# Fitting a minibinder to a GyrI-like domain

How can a small protein cover a surface where aromatic rings and methionines lie among charged side chains? It has to bury the oily groups without cutting the charges off from water or a partner. That is the problem at this site on a GyrI-like domain-containing protein from Paludibaculum.

Target sequence: MPEPTLLTLAPQPALVIRATTAPDQIAAVLHRCLPAVWQCAVARGATISGAPFTRYLQFDEQGLMEIEVGMPVLEAVEGQDPVQAVELPGGPCATLVHEGVYERLPATHMALDEWLESKGRQPAGPRWESYVTDPGNTPDPSDWRTLLAQPLVPE

Starting minibinder, 76 residues: RRLSWREFLKMRLFANLKSLLERAGEVVDDEVLERIVELLTNGDADAAERLARRYFPNAPDEVWEIVEDYRREQRR

All structures and effects on binding are computed, not measured. Each mutant is made from, and compared with, the best design so far, called the reference. Mutations are always in the binder.

## 1. L3I, F8Q, L9I and R72L

Would L3I, F8Q, L9I and R72L together strengthen the binder's grip?

Prediction: No, they weaken it greatly. In the reference, loop residue Leu3 lies along target residues Phe59 to Glu61. On binder helix 1, Phe8 meets the target's Pro23, Tyr56, Phe59 and Met65, and Leu9 its His109. Arg72, on helix 4, sits near the like-charged target Arg104. The mutant cannot be placed reliably. Polar glutamine in an oily patch is a suspect, but no mutation is isolated.

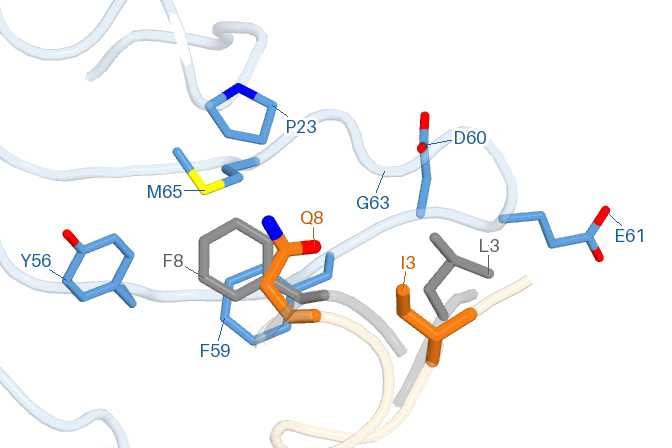
L3I and F8Q near target Tyr56, Phe59 and Glu61, with old side chains gray, new ones orange and target residues blue. Here and below, any dashes link polar atoms that lie close in one sampled model; the text counts only contacts that most of the models share.

## 2. W5F

Is W5F harmful or helpful?

Prediction: Very harmful, apparently. Trp5, on binder helix 1, touches target Tyr56, Phe59, His109 and Arg127 and hydrogen-bonds to Asp113. Phenylalanine is smaller and cannot donate that bond, but without a dependable bound structure the cause stays uncertain.

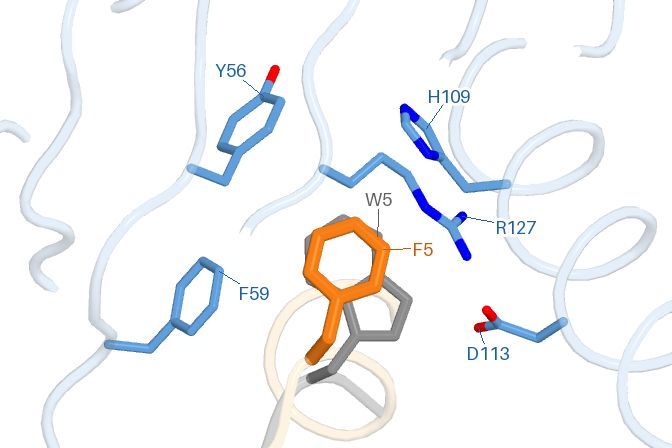
W5F among target Tyr56, Phe59, His109, Asp113 and Arg127.

## 3. M11K, R12M, E65S and Y70F

Does combining M11K, R12M, E65S and Y70F help, hurt or do neither?

Prediction: It helps, and this mutant becomes the reference. On binder helix 1, Met12 gives up arginine's salt bridge to target Glu129 and hydrogen bond to Tyr56, and rests against target Pro23, Tyr56 and Pro106. Lys11 only grazes target Glu61 and Gly63.

On helix 4, Ser65 still touches target Arg104, while Phe70 stays on target Ala107 and Met110 without tyrosine's hydrogen bond to the Ala107 backbone. Nonpolar packing may suit these spots better than partly buried polar groups, though the credit belongs to the whole set.

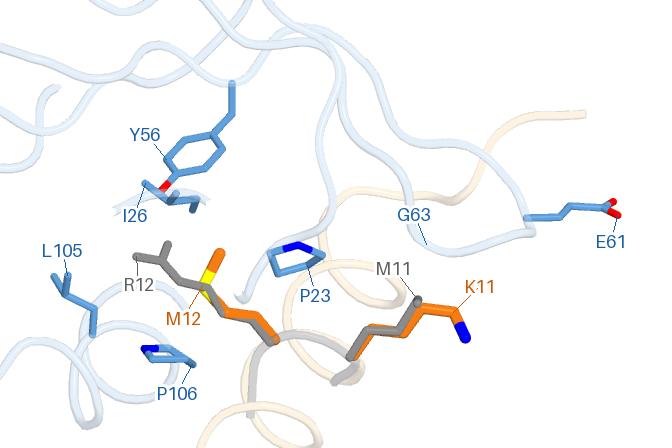
R12M and M11K near target Pro23, Tyr56, Gly63 and Pro106.

## 4. F8M

After F8M, does binding to the target go down?

Prediction: No, it goes up instead, and F8M is carried forward. Met8 keeps target Phe59 and Met65 but leaves Pro23 and Tyr56. Binder Met12 trades target Pro106 for Met65, and binder Ala15 reaches target Asp24. A flexible side chain may let helix 1 settle more comfortably than a rigid ring does.

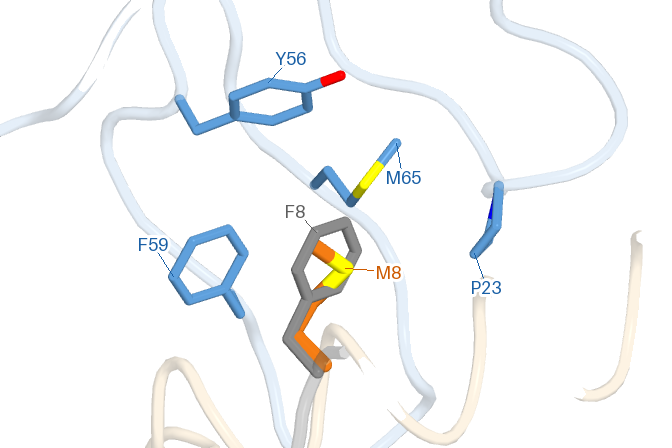
F8M beside target Pro23, Tyr56, Phe59 and Met65.

## 5. L13V

Would L13V tighten the binder's hold?

Prediction: No, it loosens it sharply. This helix 1 position touches target Pro106 either way, but binder Ala15, Leu20 and Ser65 lose target Asp24, Glu103 and Arg104, respectively. Binder Leu9 and Met12 now reach Pro106, suggesting that the shorter, beta-branched valine shifts how the helix sits.

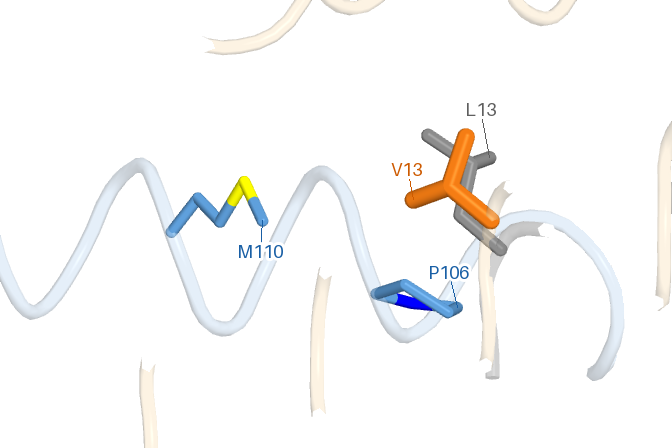
L13V beside target Pro106 and Met110.

## 6. L9F

Is L9F harmful or helpful?

Prediction: Severely harmful, it seems. Binder Leu9 fits against target His109 and Met110, and with phenylalanine no convincing bound arrangement emerges. The ring may be too bulky for the space.

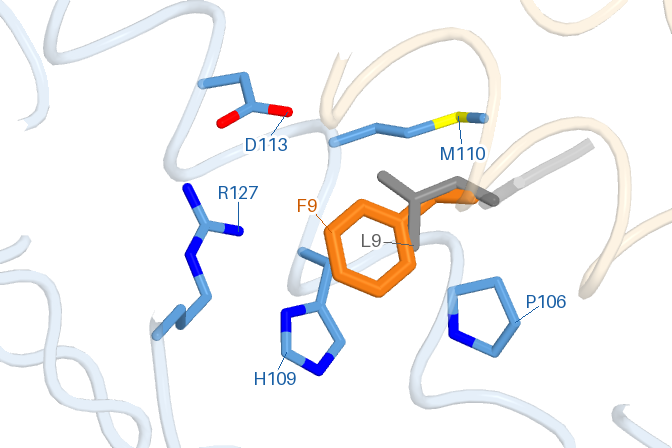
L9F near target Pro106, His109 and Met110.

## 7. A15I

How does A15I rate: helpful, harmful or neutral?

Prediction: Neutral, so the reference keeps alanine. This helix 1 position switches from target Asp24 to Pro23, and the extra nonpolar bulk brings no evident gain.

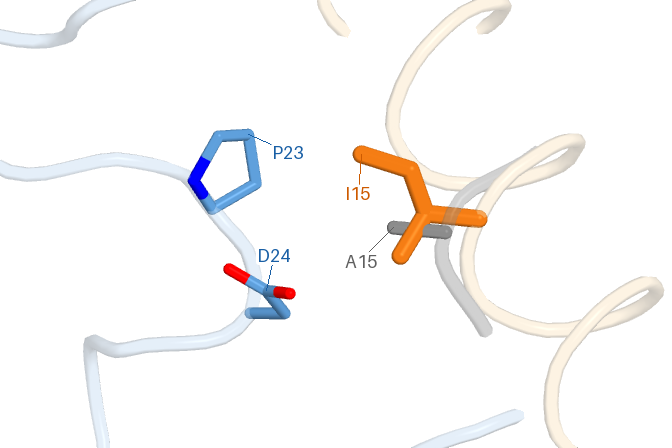
A15I beside target Pro23 and Asp24.

## 8. E73L

Does binding fall after E73L?

Prediction: No, it rises, making this the new reference. Glu73, on binder helix 4, touches target Ala111 but lies close to the negative Glu114. Leucine keeps Ala111 and adds target Met110, so the gain plausibly combines less repulsion with more hydrophobic contact.

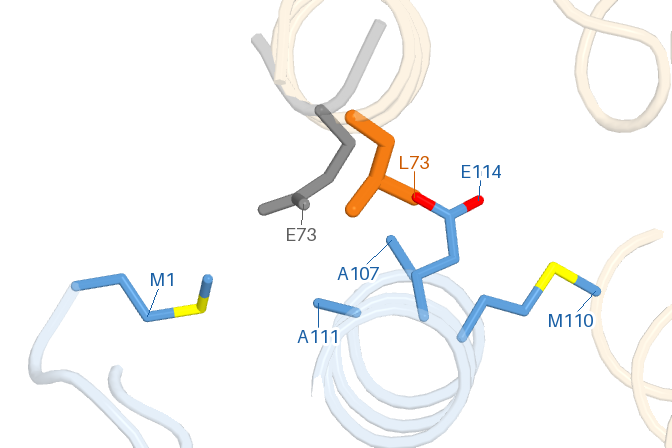
E73L near target Met110, Ala111 and Glu114.

## 9. L20F

Would L20F strengthen the grip on the target?

Prediction: No, binding stays roughly where it is, and leucine remains. Either helix 1 side chain leans on target Glu103. With the ring, binder Ile66 loses touch with target Glu103 and Arg104, at no apparent net cost.

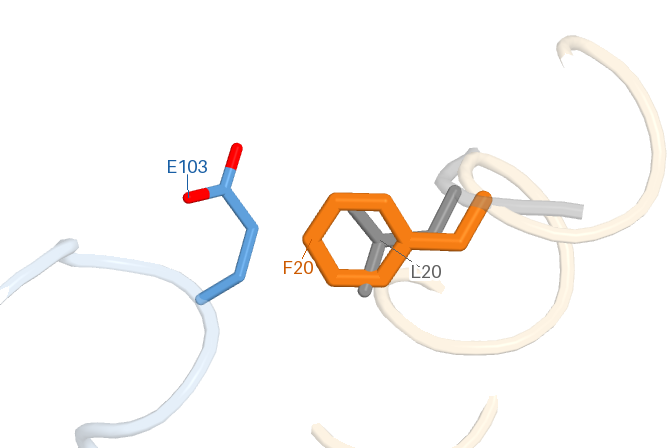
L20F beside target Glu103.

## 10. D69N

Is D69N harmful or helpful?

Prediction: Very harmful, apparently. Asp69, on binder helix 4, forms a salt bridge with target Arg104 and touches Ala107. The mutant has no reliable placement. Since asparagine is similar in size but uncharged, the lost charge is the likely cause.

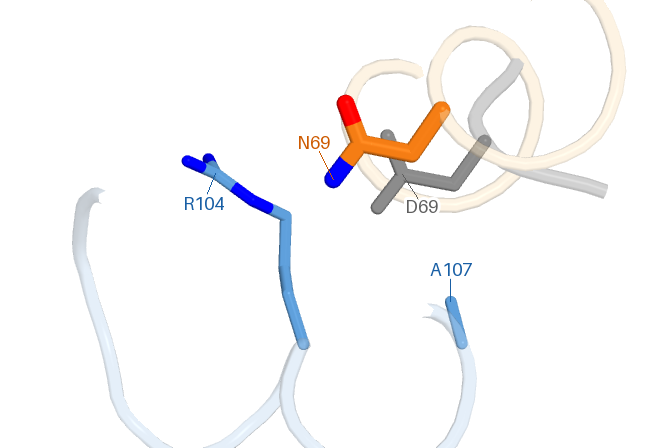
D69N beside target Arg104 and Ala107.

## 11. M8H

Does M8H help, hurt or make no difference?

Prediction: It hurts. His8 keeps target Phe59 and Met65 and swaps Gly63 for Tyr56, while binder Met12 loses target Met65. Like the earlier phenylalanine, histidine may be too rigid here, and it is also more polar.

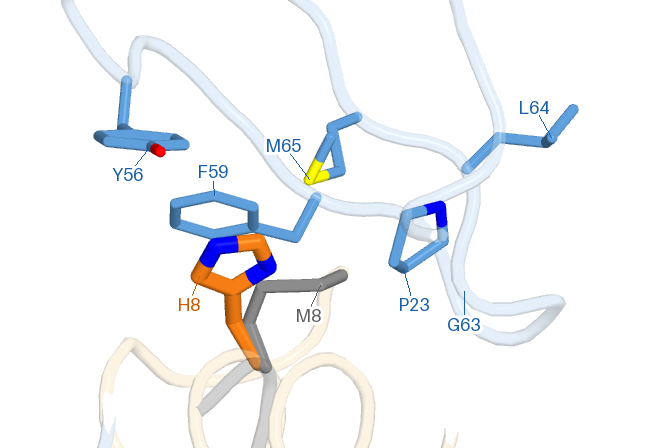
M8H among target Tyr56, Phe59, Gly63 and Met65.

## 12. F70D

After F70D, does binding go down?

Prediction: Yes, a long way. Binder Phe70 covers target Ala107 and Met110, whereas aspartate finds no lasting partner, and binder Asp69 also slips off Ala107. A short, charged group seems a poor cover for this nonpolar patch.

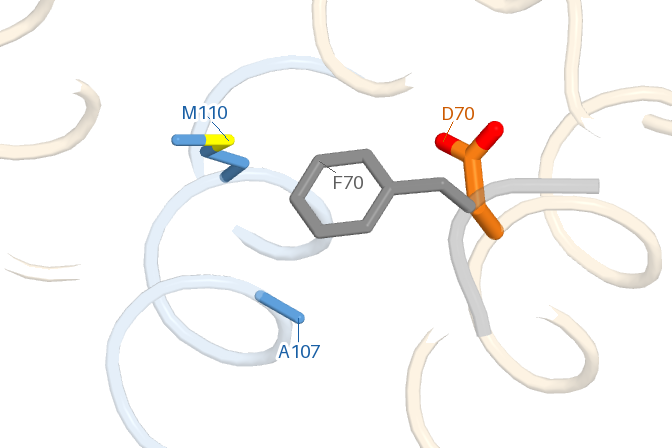
F70D beside target Ala107 and Met110.

## 13. W5M

Would W5M give the binder a firmer grip?

Prediction: No, binding is about unchanged, and the reference keeps Trp5. Methionine holds target Phe59 and His109 but gives up Tyr56, Arg127 and the hydrogen bond to Asp113. Those contacts appear dispensable in this reference.

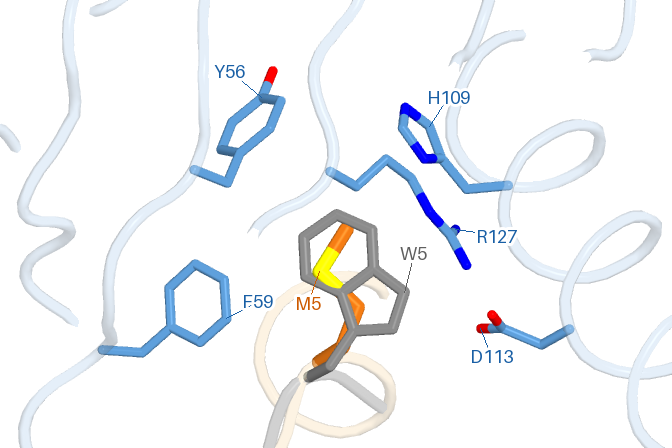
W5M among target Tyr56, Phe59, His109 and Asp113.

## 14. L9R

Is L9R harmful or helpful?

Prediction: Strongly harmful, it appears. Arg9 retains target His109 and Met110 and gains a salt bridge to Asp113, but approaches the positive target Arg127. Binder Trp5 loses target His109, Arg127 and its bond to Asp113. Crowding, which would also fit L9F, and repulsion probably outweigh the new bridge.

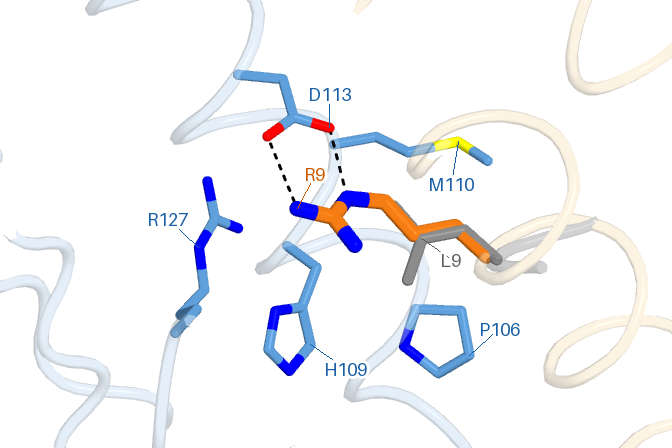
L9R near target His109, Met110, Asp113 and Arg127.

## 15. L3I

How does L3I alone rate: helpful, harmful or neutral?

Prediction: Neutral, and it is not kept. Ile3 preserves the backbone hydrogen bond to target Phe59 and adds packing there, while binder Ala15 loses target Asp24. This points to the other mutations in mutant 1, although the reference has since changed.

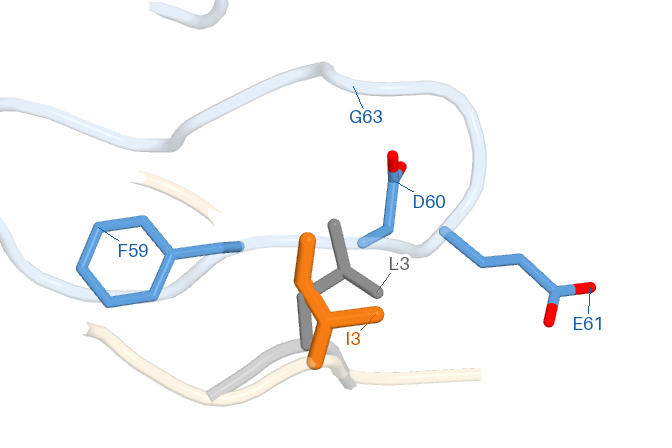
L3I along target Phe59, Asp60 and Glu61.

## 16. N16M

Does binding drop after N16M?

Prediction: Yes, it drops. Asn16, on binder helix 1, hydrogen-bonds to the backbone of target Glu103. Methionine spreads across target Tyr102, Glu103 and Pro106, but the broader contact apparently cannot replace that bond.

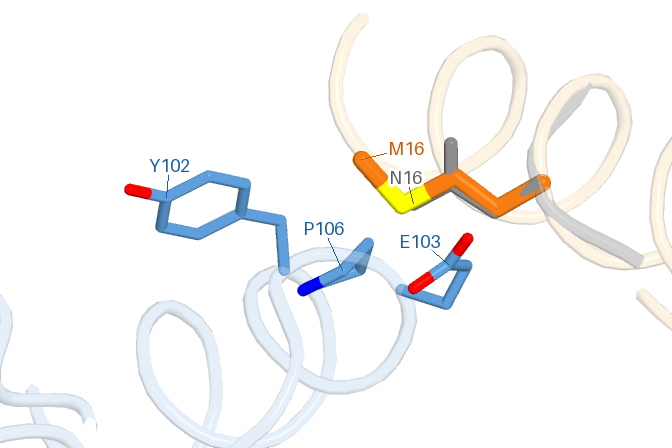
N16M near target Tyr102, Glu103 and Pro106.

## 17. L3M

Would L3M strengthen the binder's hold?

Prediction: No, it stays about level, and the reference stands. Met3 touches target Phe59 and Glu61, but the backbone hydrogen bonds to them, from binder position 3 and Arg1, disappear. The loop's exact pairing may matter little.

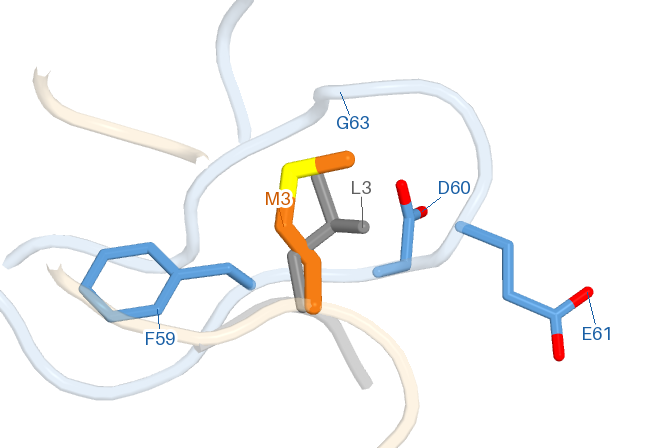
L3M along target Phe59, Asp60 and Glu61.

## 18. W5F

Is W5F harmful or helpful in the current reference?

Prediction: Neither, apparently, so Trp5 stays. Phe5 retains target Tyr56, His109 and Arg127 while losing Phe59 and the Asp113 bond. The contrast with mutant 2 suggests that the intervening mutations make the interface less dependent on tryptophan, though the contacts do not show how.

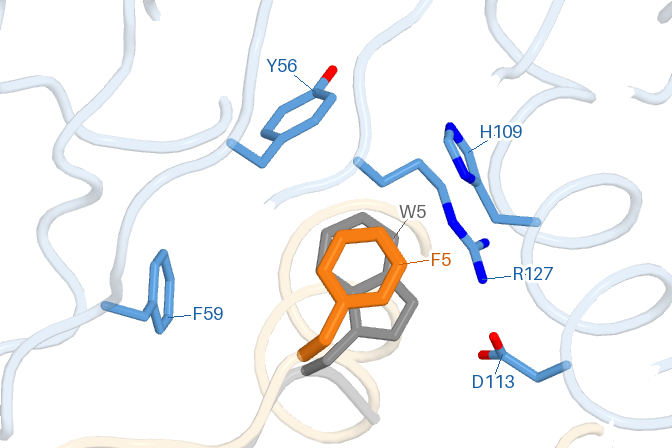
W5F among target Tyr56, Phe59, His109, Asp113 and Arg127.

## Which design comes out best?

Mutant 8, carrying F8M, M11K, R12M, E65S, Y70F and E73L, is predicted to bind far better than the start, with a confidently modelled interface.

Final sequence: RRLSWREMLKKMLFANLKSLLERAGEVVDDEVLERIVELLTNGDADAAERLARRYFPNAPDEVWSIVEDFRRLQRR

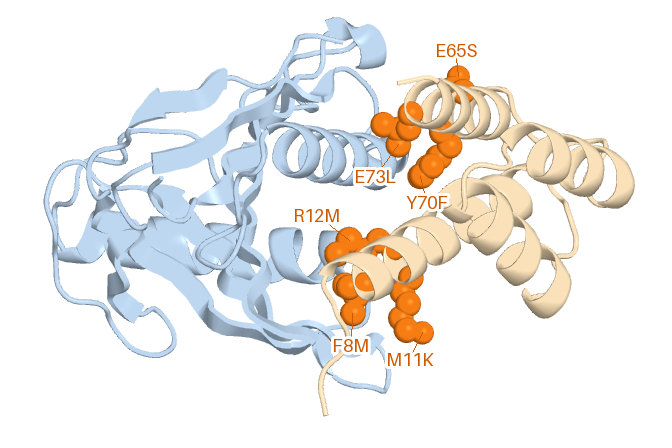
The final complex, with the target pale blue, the binder pale orange and side chains that differ from the start as orange spheres.

## What does this target want from a binder?

On binder helix 1, the predictions favor nonpolar side chains of well-matched shape: flexible Met8 against target Phe59 and Met65, Leu9 against target His109 and Met110, and Leu13 on target Pro106. Binder Met12 fits this pattern but is never tested alone. On helix 4, they favor hydrophobic Phe70 and Leu73 over target Ala107, Met110 and Ala111.

They also favor specific polar partners: a negative charge at binder position 69 for target Arg104, and binder Asn16 for the backbone of target Glu103. Binder positions 3, 15 and 20 tolerate the nonpolar replacements tried singly. Tryptophan is the safest choice at position 5, although the improved design accepts phenylalanine or methionine.

The predictions argue against rings at binder position 8, bulk or positive charge at 9, shortening to valine at 13, and acidic residues at 70 or 73. They also discourage giving up the hydrogen bond at 16 or the charge at 69.